# Side-chain swaps in a minibinder against a Nitrospirota transcriptional repressor

The site on this Nitrospirota transcriptional repressor posed two chemical problems. A helix exposed tyrosine rings among polar side chains, while an arginine-rich tail offered positive charge and open backbone. A 71-residue minibinder had to complement both. All structures and binding effects described here were computational predictions, with no experimental measurement behind them.

Target sequence: MDLSLSDIQDKFRERGLKRTPQRAAIYQALSQSTAHPTAEELYAIVSPHYPMLSLNTVYYTLTTLQKAGLIQEVNVGHNRARFDANLSPHHHLICLGCQSIVDVMDDRLNHLTPPSGLPKGFSITDHQVAFRGYCGHCRQSGSTTFHSGVSPITQGGRHGQKSQRDKKSRQPQGRIRR

Starting binder: QEEEVFVEMSYGEGQEDLARLISEEFGEEVVSAEFLSSELLSDDVVLFTFRTTLKSGKIIIVKAKTDFSNQ

Predicted starting complex, target first:
């Protein structure tokens, strides 16, 4: 779905969101994707155009957009969240090998008969169908592919001090509370 | 029962900065971090949760609070 910048700004304004270029770029990239990307995948798409963009800003933006109802999280039963800007009714195929998600646009699935005998006061508002299996690539290769997370290989800097107890200026604690 | 730690971060700090802080605190390298969730504490303040794996295999649940109000 191709949204103009004006359309994106209107959607943000209607929901009381700050209208920053980075936020708009993240939303636009998500709305143009059919791959249900993770935050890390969205970062890879957007960061070449915004060199100061951090991955944490992408997480913050997605959290804000989700709370505002502009996107939804697609739960595929794995640790890593995937996101979808398409709020129209649709359903999914999920590959258990590579974690790919494919949209299913089948009106018969939109009109499934809801269950009867609902608990008192329960009101059904929507449903989604997910089919799990293995894509052709994973079936042919037989390989198991997993997404590595962030690779934060860092060498700890040596920061002084050891425990020489003396009366120097206080450092009540580091930045980490255990 | 995994140990939880809390970190306050500047919005310009990223995964490498967080990994460095955790490695310094625990005395061993971070080999990976997995984003689990985020929660808006206010319009511009987010609490992130990461599952962080140390070189020994120890798992630390890292809760990182970041203020984005200056973006």
């Amino acid at each position: 779905m191709d949204l103009s910048l004006s359309d994106i700004q209107d959607k943000f304004r209607e929901r009381g969101l700050k209208r920053t270029p980075q936020r708009a770029a993240i939303y636009q990239a998500l709305s143009q994707s059919t791959a249900h990307p993770t935050a890390e995948e969205l970062y890879a798409i957007v960061s070449p155009h915004y060199p100061m963009l951090s991955l944490n800003t992408v997480y913050y933006t997605l959290t804000t957009l989700q709370k505002a109802g502009l996107i939804q999280e697609v739960n595929v039963g794995h640790n890593r969240a995937r996101f979808d800007a398409n709020l129209s009714p649709h359903h999914h195929l999920i590959c258990l090998g590579c974690q790919s998600i494919v949209d299913v646009m089948d009106d018969r699935l939109n009109h499934l008969t809801p269950p009867s005998g609902l608990p008192k006061g329960f009101s059904i508002t929507d449903h989604q169908v997910a089919f799990r299996g293995y894509c052709g690539h994973c079936r042919q290769s037989g390989s198991t592919t997993f997404h590595s997370g962030v690779s934060p290989i860092t060498q700890g800097g040596r920061h002084g001090q050891k425990s020489q107890r003396d009366k120097k200026s206080r450092q009540p604690q580091g930045r980490i509370r255990r | 029962q995994e140990e939880e730690v809390f970190v306050e971060m500047s919005y310009g700090e990223g995964q490498e900065d967080l990994a460095r802080l955790i490695s310094e605190e625990f005395g061993e390298e971070v080999v990976s971090a997995e984003f689990l969730s985020s929660e808006l504490l206010s319009d511009d303040v987010v609490l992130f949760t990461f599952r962080t794996t140390l070189k020994s295999g120890k798992i630390i649940i890292v809760k990182a609070k970041t203020d984005f109000s200056n973006q």

The starting design served as the first running best, and each variant was built from and compared with the running best of the moment.

## A33V

Binder Ala33, on the second strand, only grazed target Val150. The swap was predicted to stabilize the complex greatly and was carried forward. The binder shifted, Val33 settled against target Ile153, and binder Glu34 lost its packing against target Asn79. The branched side chain probably reached a hydrophobic partner that a lone methyl could not.

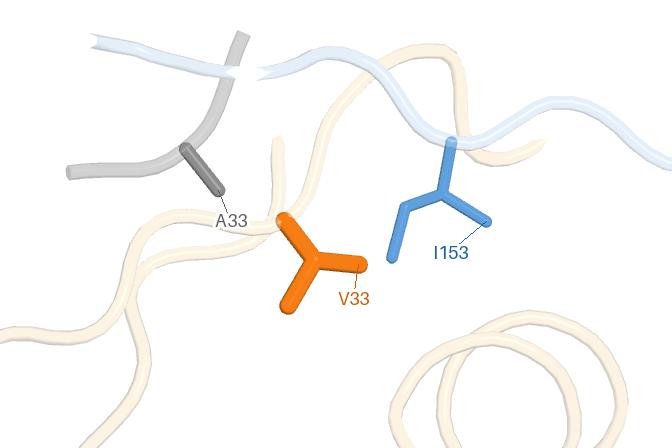
A33V beside target Ile153, with the old side chain in gray, the new one in orange and target residues in blue. In every panel, a dashed line is a polar contact in that particular model; the text counts only contacts that most of the models share.

## S32E

Neighbouring binder Ser32 rested against target Pro152. In the prediction, S32E appeared neutral, and the running best stood. Glutamate merely brushed target Ser151, suggesting that this position contributed little.

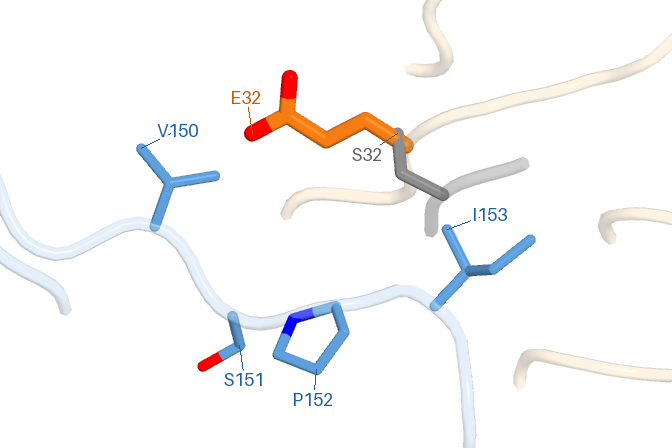
S32E with target Val150, Ser151, Pro152 and Ile153.

## G14A/Q15I/S23G/L40Y

Binder Gly14 skimmed target Asn56, Gln15 lay against Leu55, and Ser23 had no steady partner. On the second strand, Leu40 met target Tyr60, Thr63 and Lys67. Severe impairment of predicted binding followed, and the swaps were dropped. No reliable placement emerged. Tyrosine may have crowded the site of Leu40, or glycine weakened the binder's helix, but neither was tested alone.

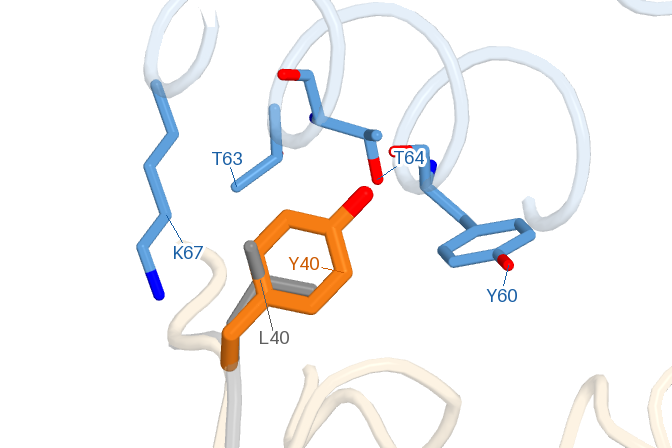
L40Y laid onto the earlier design's pose, with target Tyr60, Thr63, Thr64 and Lys67.

## V7L/G12M/D44Q

On the binder's first strand, Val7 contacted target Arg175 and Ile176. Loop residue Gly12 lay near target Ser54, and Asp44 formed a salt bridge with Lys18 and a hydrogen bond with Tyr60. The variant was predicted to destabilize the complex greatly and was discarded. It could not be positioned with confidence, leaving added bulk, reduced loop flexibility and lost charge as possible causes.

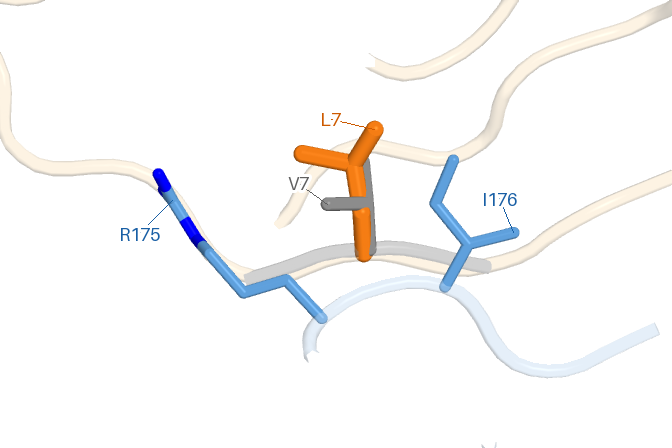
V7L laid onto the earlier design's pose, with target Arg175 and Ile176.

## M9Q/L21T/E28Y

Binder Met9 grazed target Arg175, helical Leu21 leaned on the same arginine, and Glu28 had no lasting contact. These swaps appeared to compromise modelled binding badly and were not kept. Gln9 hydrogen-bonded to target Asn56, but Thr21 and Tyr28 found no steady partner. The binder moved, and its Glu3 and Val5 lost their hold on the tail, perhaps because hydrophobic support had been removed nearby.

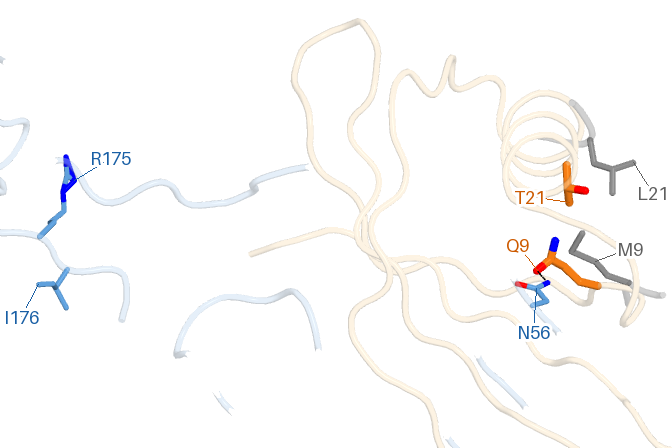
L21T and M9Q with target Asn56, Arg175 and Ile176.

## L40I

Binder Leu40, spanning target Tyr60, Thr63 and Lys67, was exchanged for its isomer. Predicted binding was impaired, so leucine stayed. Ile40 retained only Thr63, although binder Gln15 gained a hydrogen bond to target Tyr59 in the shifted pose. Shape evidently mattered, since isoleucine is equally hydrophobic but branches closer to the backbone.

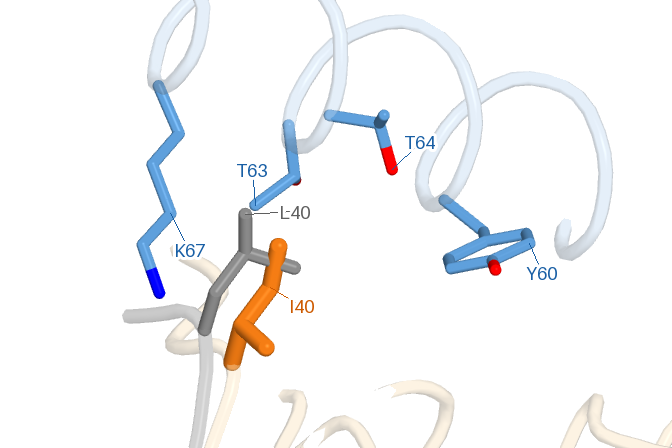
L40I with target Tyr60, Thr63, Thr64 and Lys67.

## F68N

Binder Phe68, in the terminal loop, covered target Asn56, Thr57 and Tyr60. The swap was predicted to be strongly destabilizing and was rejected. The binder no longer had a dependable placement. A small polar amide presumably could not replace the broad ring lying against this helix.

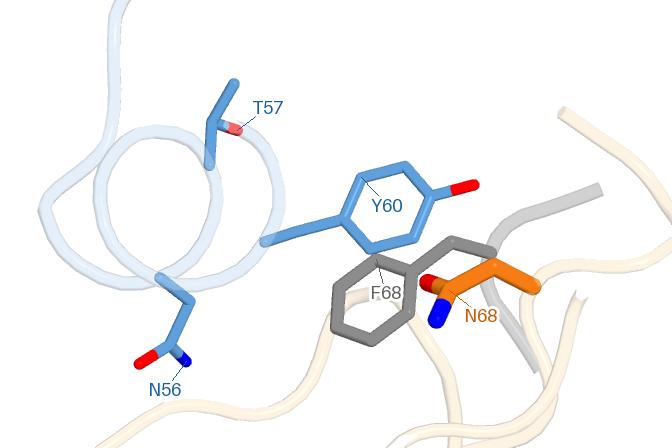
F68N with target Asn56, Thr57 and Tyr60.

## F6V/F26N/V33L/F48L

Binder Phe6 met target Arg177 through both backbone hydrogen bonding and packing. Phe26 lay against target Arg178, Val33 against Ile153, and Phe48 against Asn56 and Tyr59. The variant appeared to compromise computed binding and was set aside. In the altered pose, Val6 kept only the backbone bond, Asn26 and Leu33 hardly reached their partners, and Leu48 retained both of its own. Losing rings beside the arginines plausibly contributed.

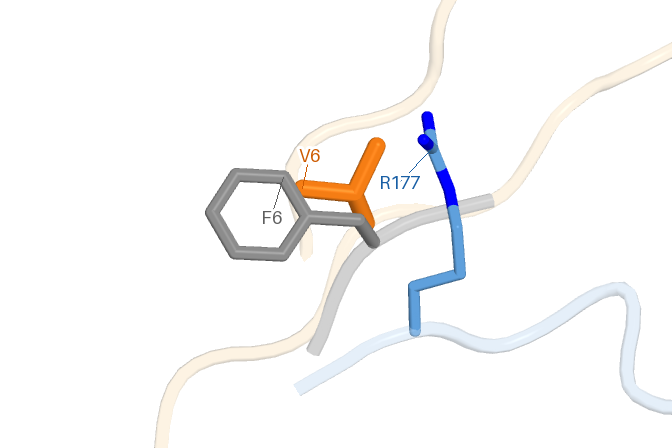
F6V with target Arg177, the old binder laid onto the new pose.

## F26L/D44E/F50M

Binder Phe26 contacted target Arg178, Asp44 engaged Lys18 and Tyr60, and Phe50 lightly touched Asn56 and Tyr59. A large predicted impairment followed, leaving the running best in place. Glu44 preserved only the salt bridge, while Leu26 and Met50 had no steady contacts. As the binder shifted, its Glu3, Val5 and Val7 lost contacts with the tail. This again suggested, without isolating it, a role for the ring at position 26.

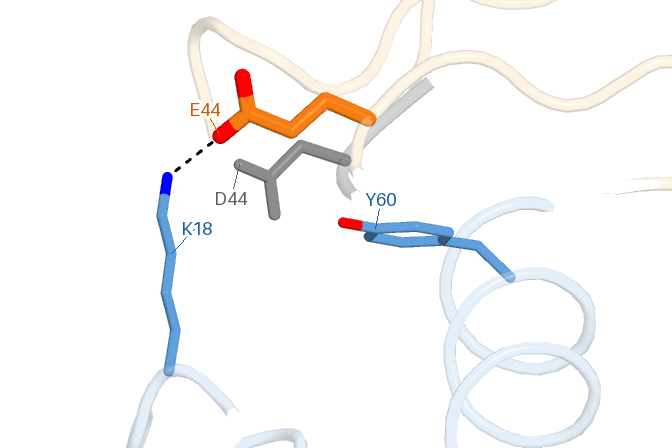
D44E with target Lys18 and Tyr60.

## M9R/E16Y/E25D/L40F

Binder Met9 brushed target Arg175, and Glu16 lacked a regular partner. Glu25 lay against target Ile176 and salt-bridged Arg178, while Leu40 occupied its helical site. The swaps were predicted to destabilize the complex greatly and were abandoned. No trustworthy pose was obtained. Charge repulsion at position 9, shorter reach at 25 or crowding at 40 could each have contributed.

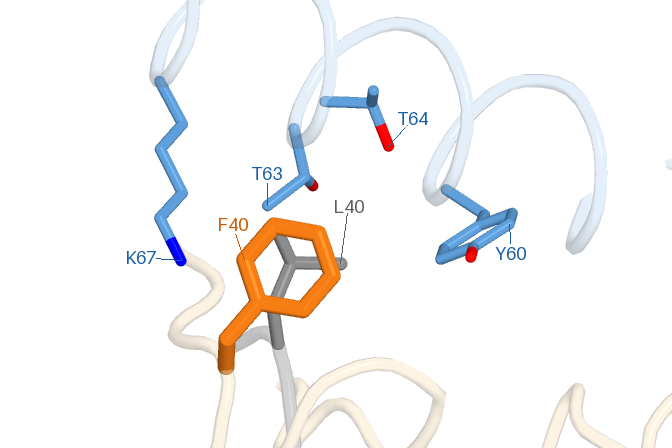
L40F with target Tyr60, Thr63, Thr64 and Lys67.

## V46A

Binder Val46, on the third strand, pressed against target Tyr60. The swap appeared to boost predicted binding and joined the running best. Ala46 scarcely touched the tyrosine and binder Asp44 lost its hydrogen bond to it, but binder Phe48 now reached the ring. Trimming valine probably made room for better aromatic packing.

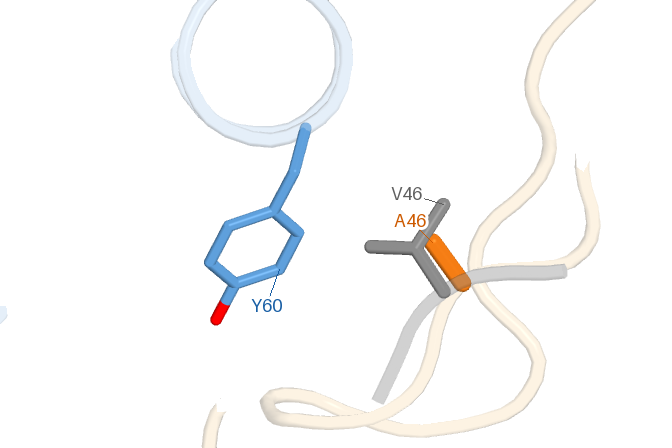
V46A with target Tyr60.

## Y11P/Q15P/S32E/L36M

Binder Tyr11 made a backbone hydrogen bond with target Ser54, and Gln15 hydrogen-bonded to Tyr59. Ser32 grazed target Ile153, and Leu36 had no steady contact. Predicted binding was enhanced, and all four swaps were carried forward. Pro11 made backbone hydrogen bonds with target Ser54 and Thr57, Pro15 rested on Leu55, and binder Glu13 gained a backbone bond with Asn56. Glu32 and Met36 made little contact. The prolines may have stiffened the loop and helix start favourably, though their effect was not isolated.

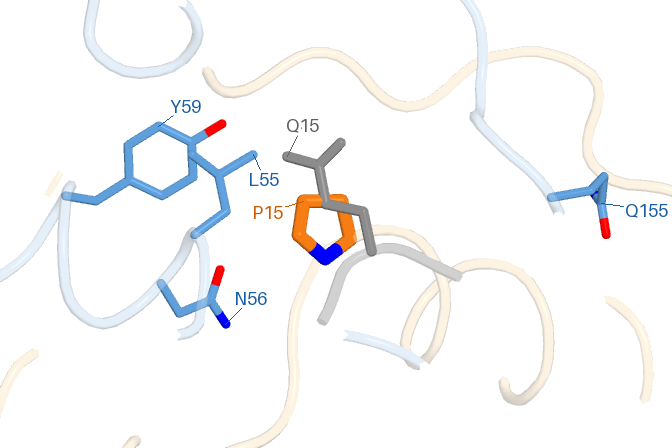
Q15P with target Leu55, Asn56, Tyr59 and Gln155.

## F6H/E13K/D44S

Binder Phe6 paired with target Arg177, Glu13 bonded to Asn56 and salt-bridged Arg175, and Asp44 salt-bridged Lys18. The variant was predicted to destabilize the complex and was not retained. The pose changed, His6 disengaged, and both salt bridges vanished, although Lys13 kept its backbone bond. Binder Val7, Glu8 and Leu21 also lost Arg175, consistent with the new lysine repelling it.

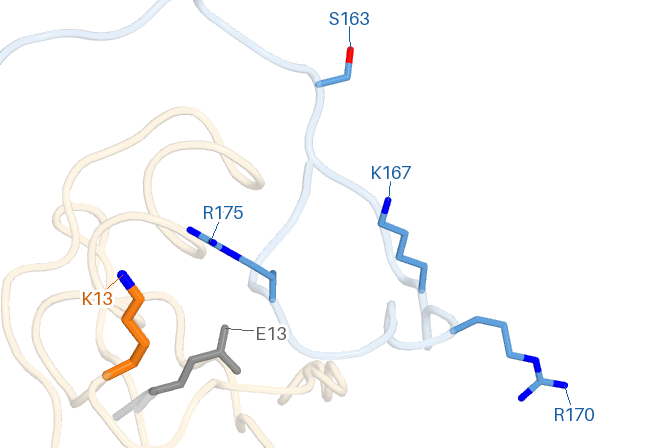
E13K with target Ser163, Lys167, Arg170 and Arg175.

## I22L/E34R/S38G

Binder Ile22 contacted target Ile176, Glu34 had no steady partner, and Ser38 hydrogen-bonded to and lay against Thr63. The swaps appeared to boost modelled binding and were adopted together. Arg34 hydrogen-bonded to the backbone of target His78 and lay along Arg80, while Leu22 and Gly38 made only glancing contacts. In the shifted pose, binder Ser10, Pro15 and Leu21 gained target Asn56, Tyr59 and Ile176, respectively. These additions may have outweighed the losses, which included the salt bridge from binder Asp44.

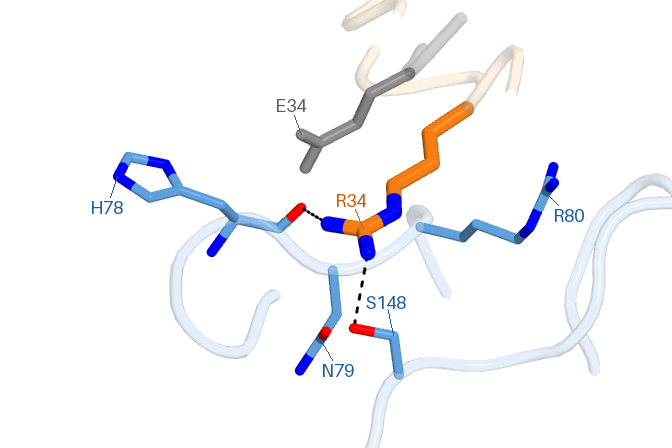
E34R with target His78, Asn79, Arg80 and Ser148.

## E4A/P11Y/P15V/E25Q

Binder Glu4 had no lasting contact, Pro11 bonded to target Ser54, Pro15 covered Leu55 and Tyr59, and Glu25 engaged Ile176 and Arg178. Predicted binding was impaired, and the swaps were dropped. Ala4 remained unengaged, Tyr11 and Gln25 only skimmed the target, and Val15 kept just Tyr59. The binder moved, and its Glu3 also lost its salt bridge to Arg178. Neutralizing Glu25 and removing the prolines were both plausible causes.

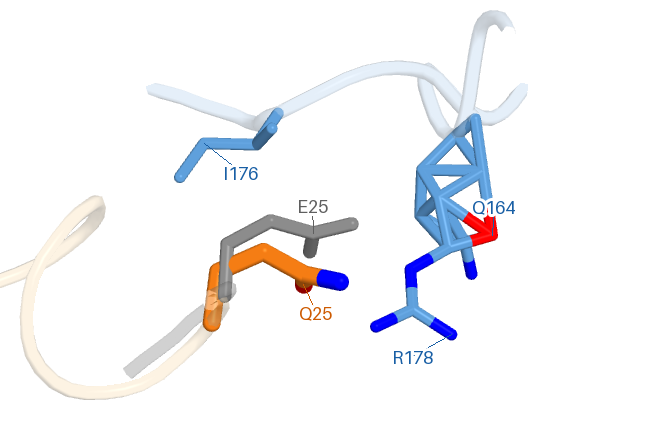
E25Q with target Gln164, Ile176 and Arg178, the old binder laid onto the new pose.

## The final design and the target's preferences

The best design carried Y11P/Q15P/I22L/S32E/A33V/E34R/L36M/S38G/V46A. It had a confidently modelled interface and was predicted to bind far better than the start.

Final binder: QEEEVFVEMSPGEGPEDLARLLSEEFGEEVVEVRFMSGELLSDDVALFTFRTTLKSGKIIIVKAKTDFSNQ

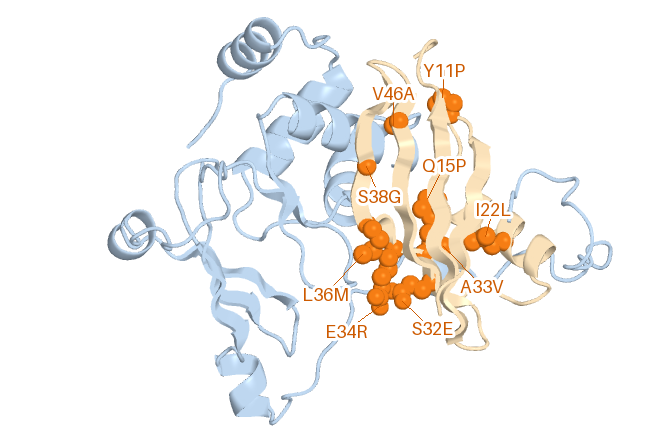
The final complex, with the target in pale blue, the binder in pale orange and side chains that differ from the start as orange spheres.

Single swaps gave the clearest guidance. Against the target helix, the predictions favoured phenylalanine at binder position 68, leucine at 40, and a small alanine at 46 that let Phe48 reach target Tyr60. They also favoured valine at 33, facing target Ile153.

Grouped swaps offered less certain support for the rest. Along the target's Arg175 to Arg178, the preferred binders combined first-strand backbone pairing with glutamates at 3, 13 and 25, phenylalanines at 6 and 26, and hydrophobic residues at 5, 7 and 21. Prolines at 11 and 15 and arginine at 34 accompanied predicted gains, whereas the salt bridge from 44 seemed dispensable. The predictions argued against a small polar residue at 68 and isoleucine at 40 and, more tentatively, against rings at 40 or losing acidic and aromatic side chains beside the arginine-rich tail.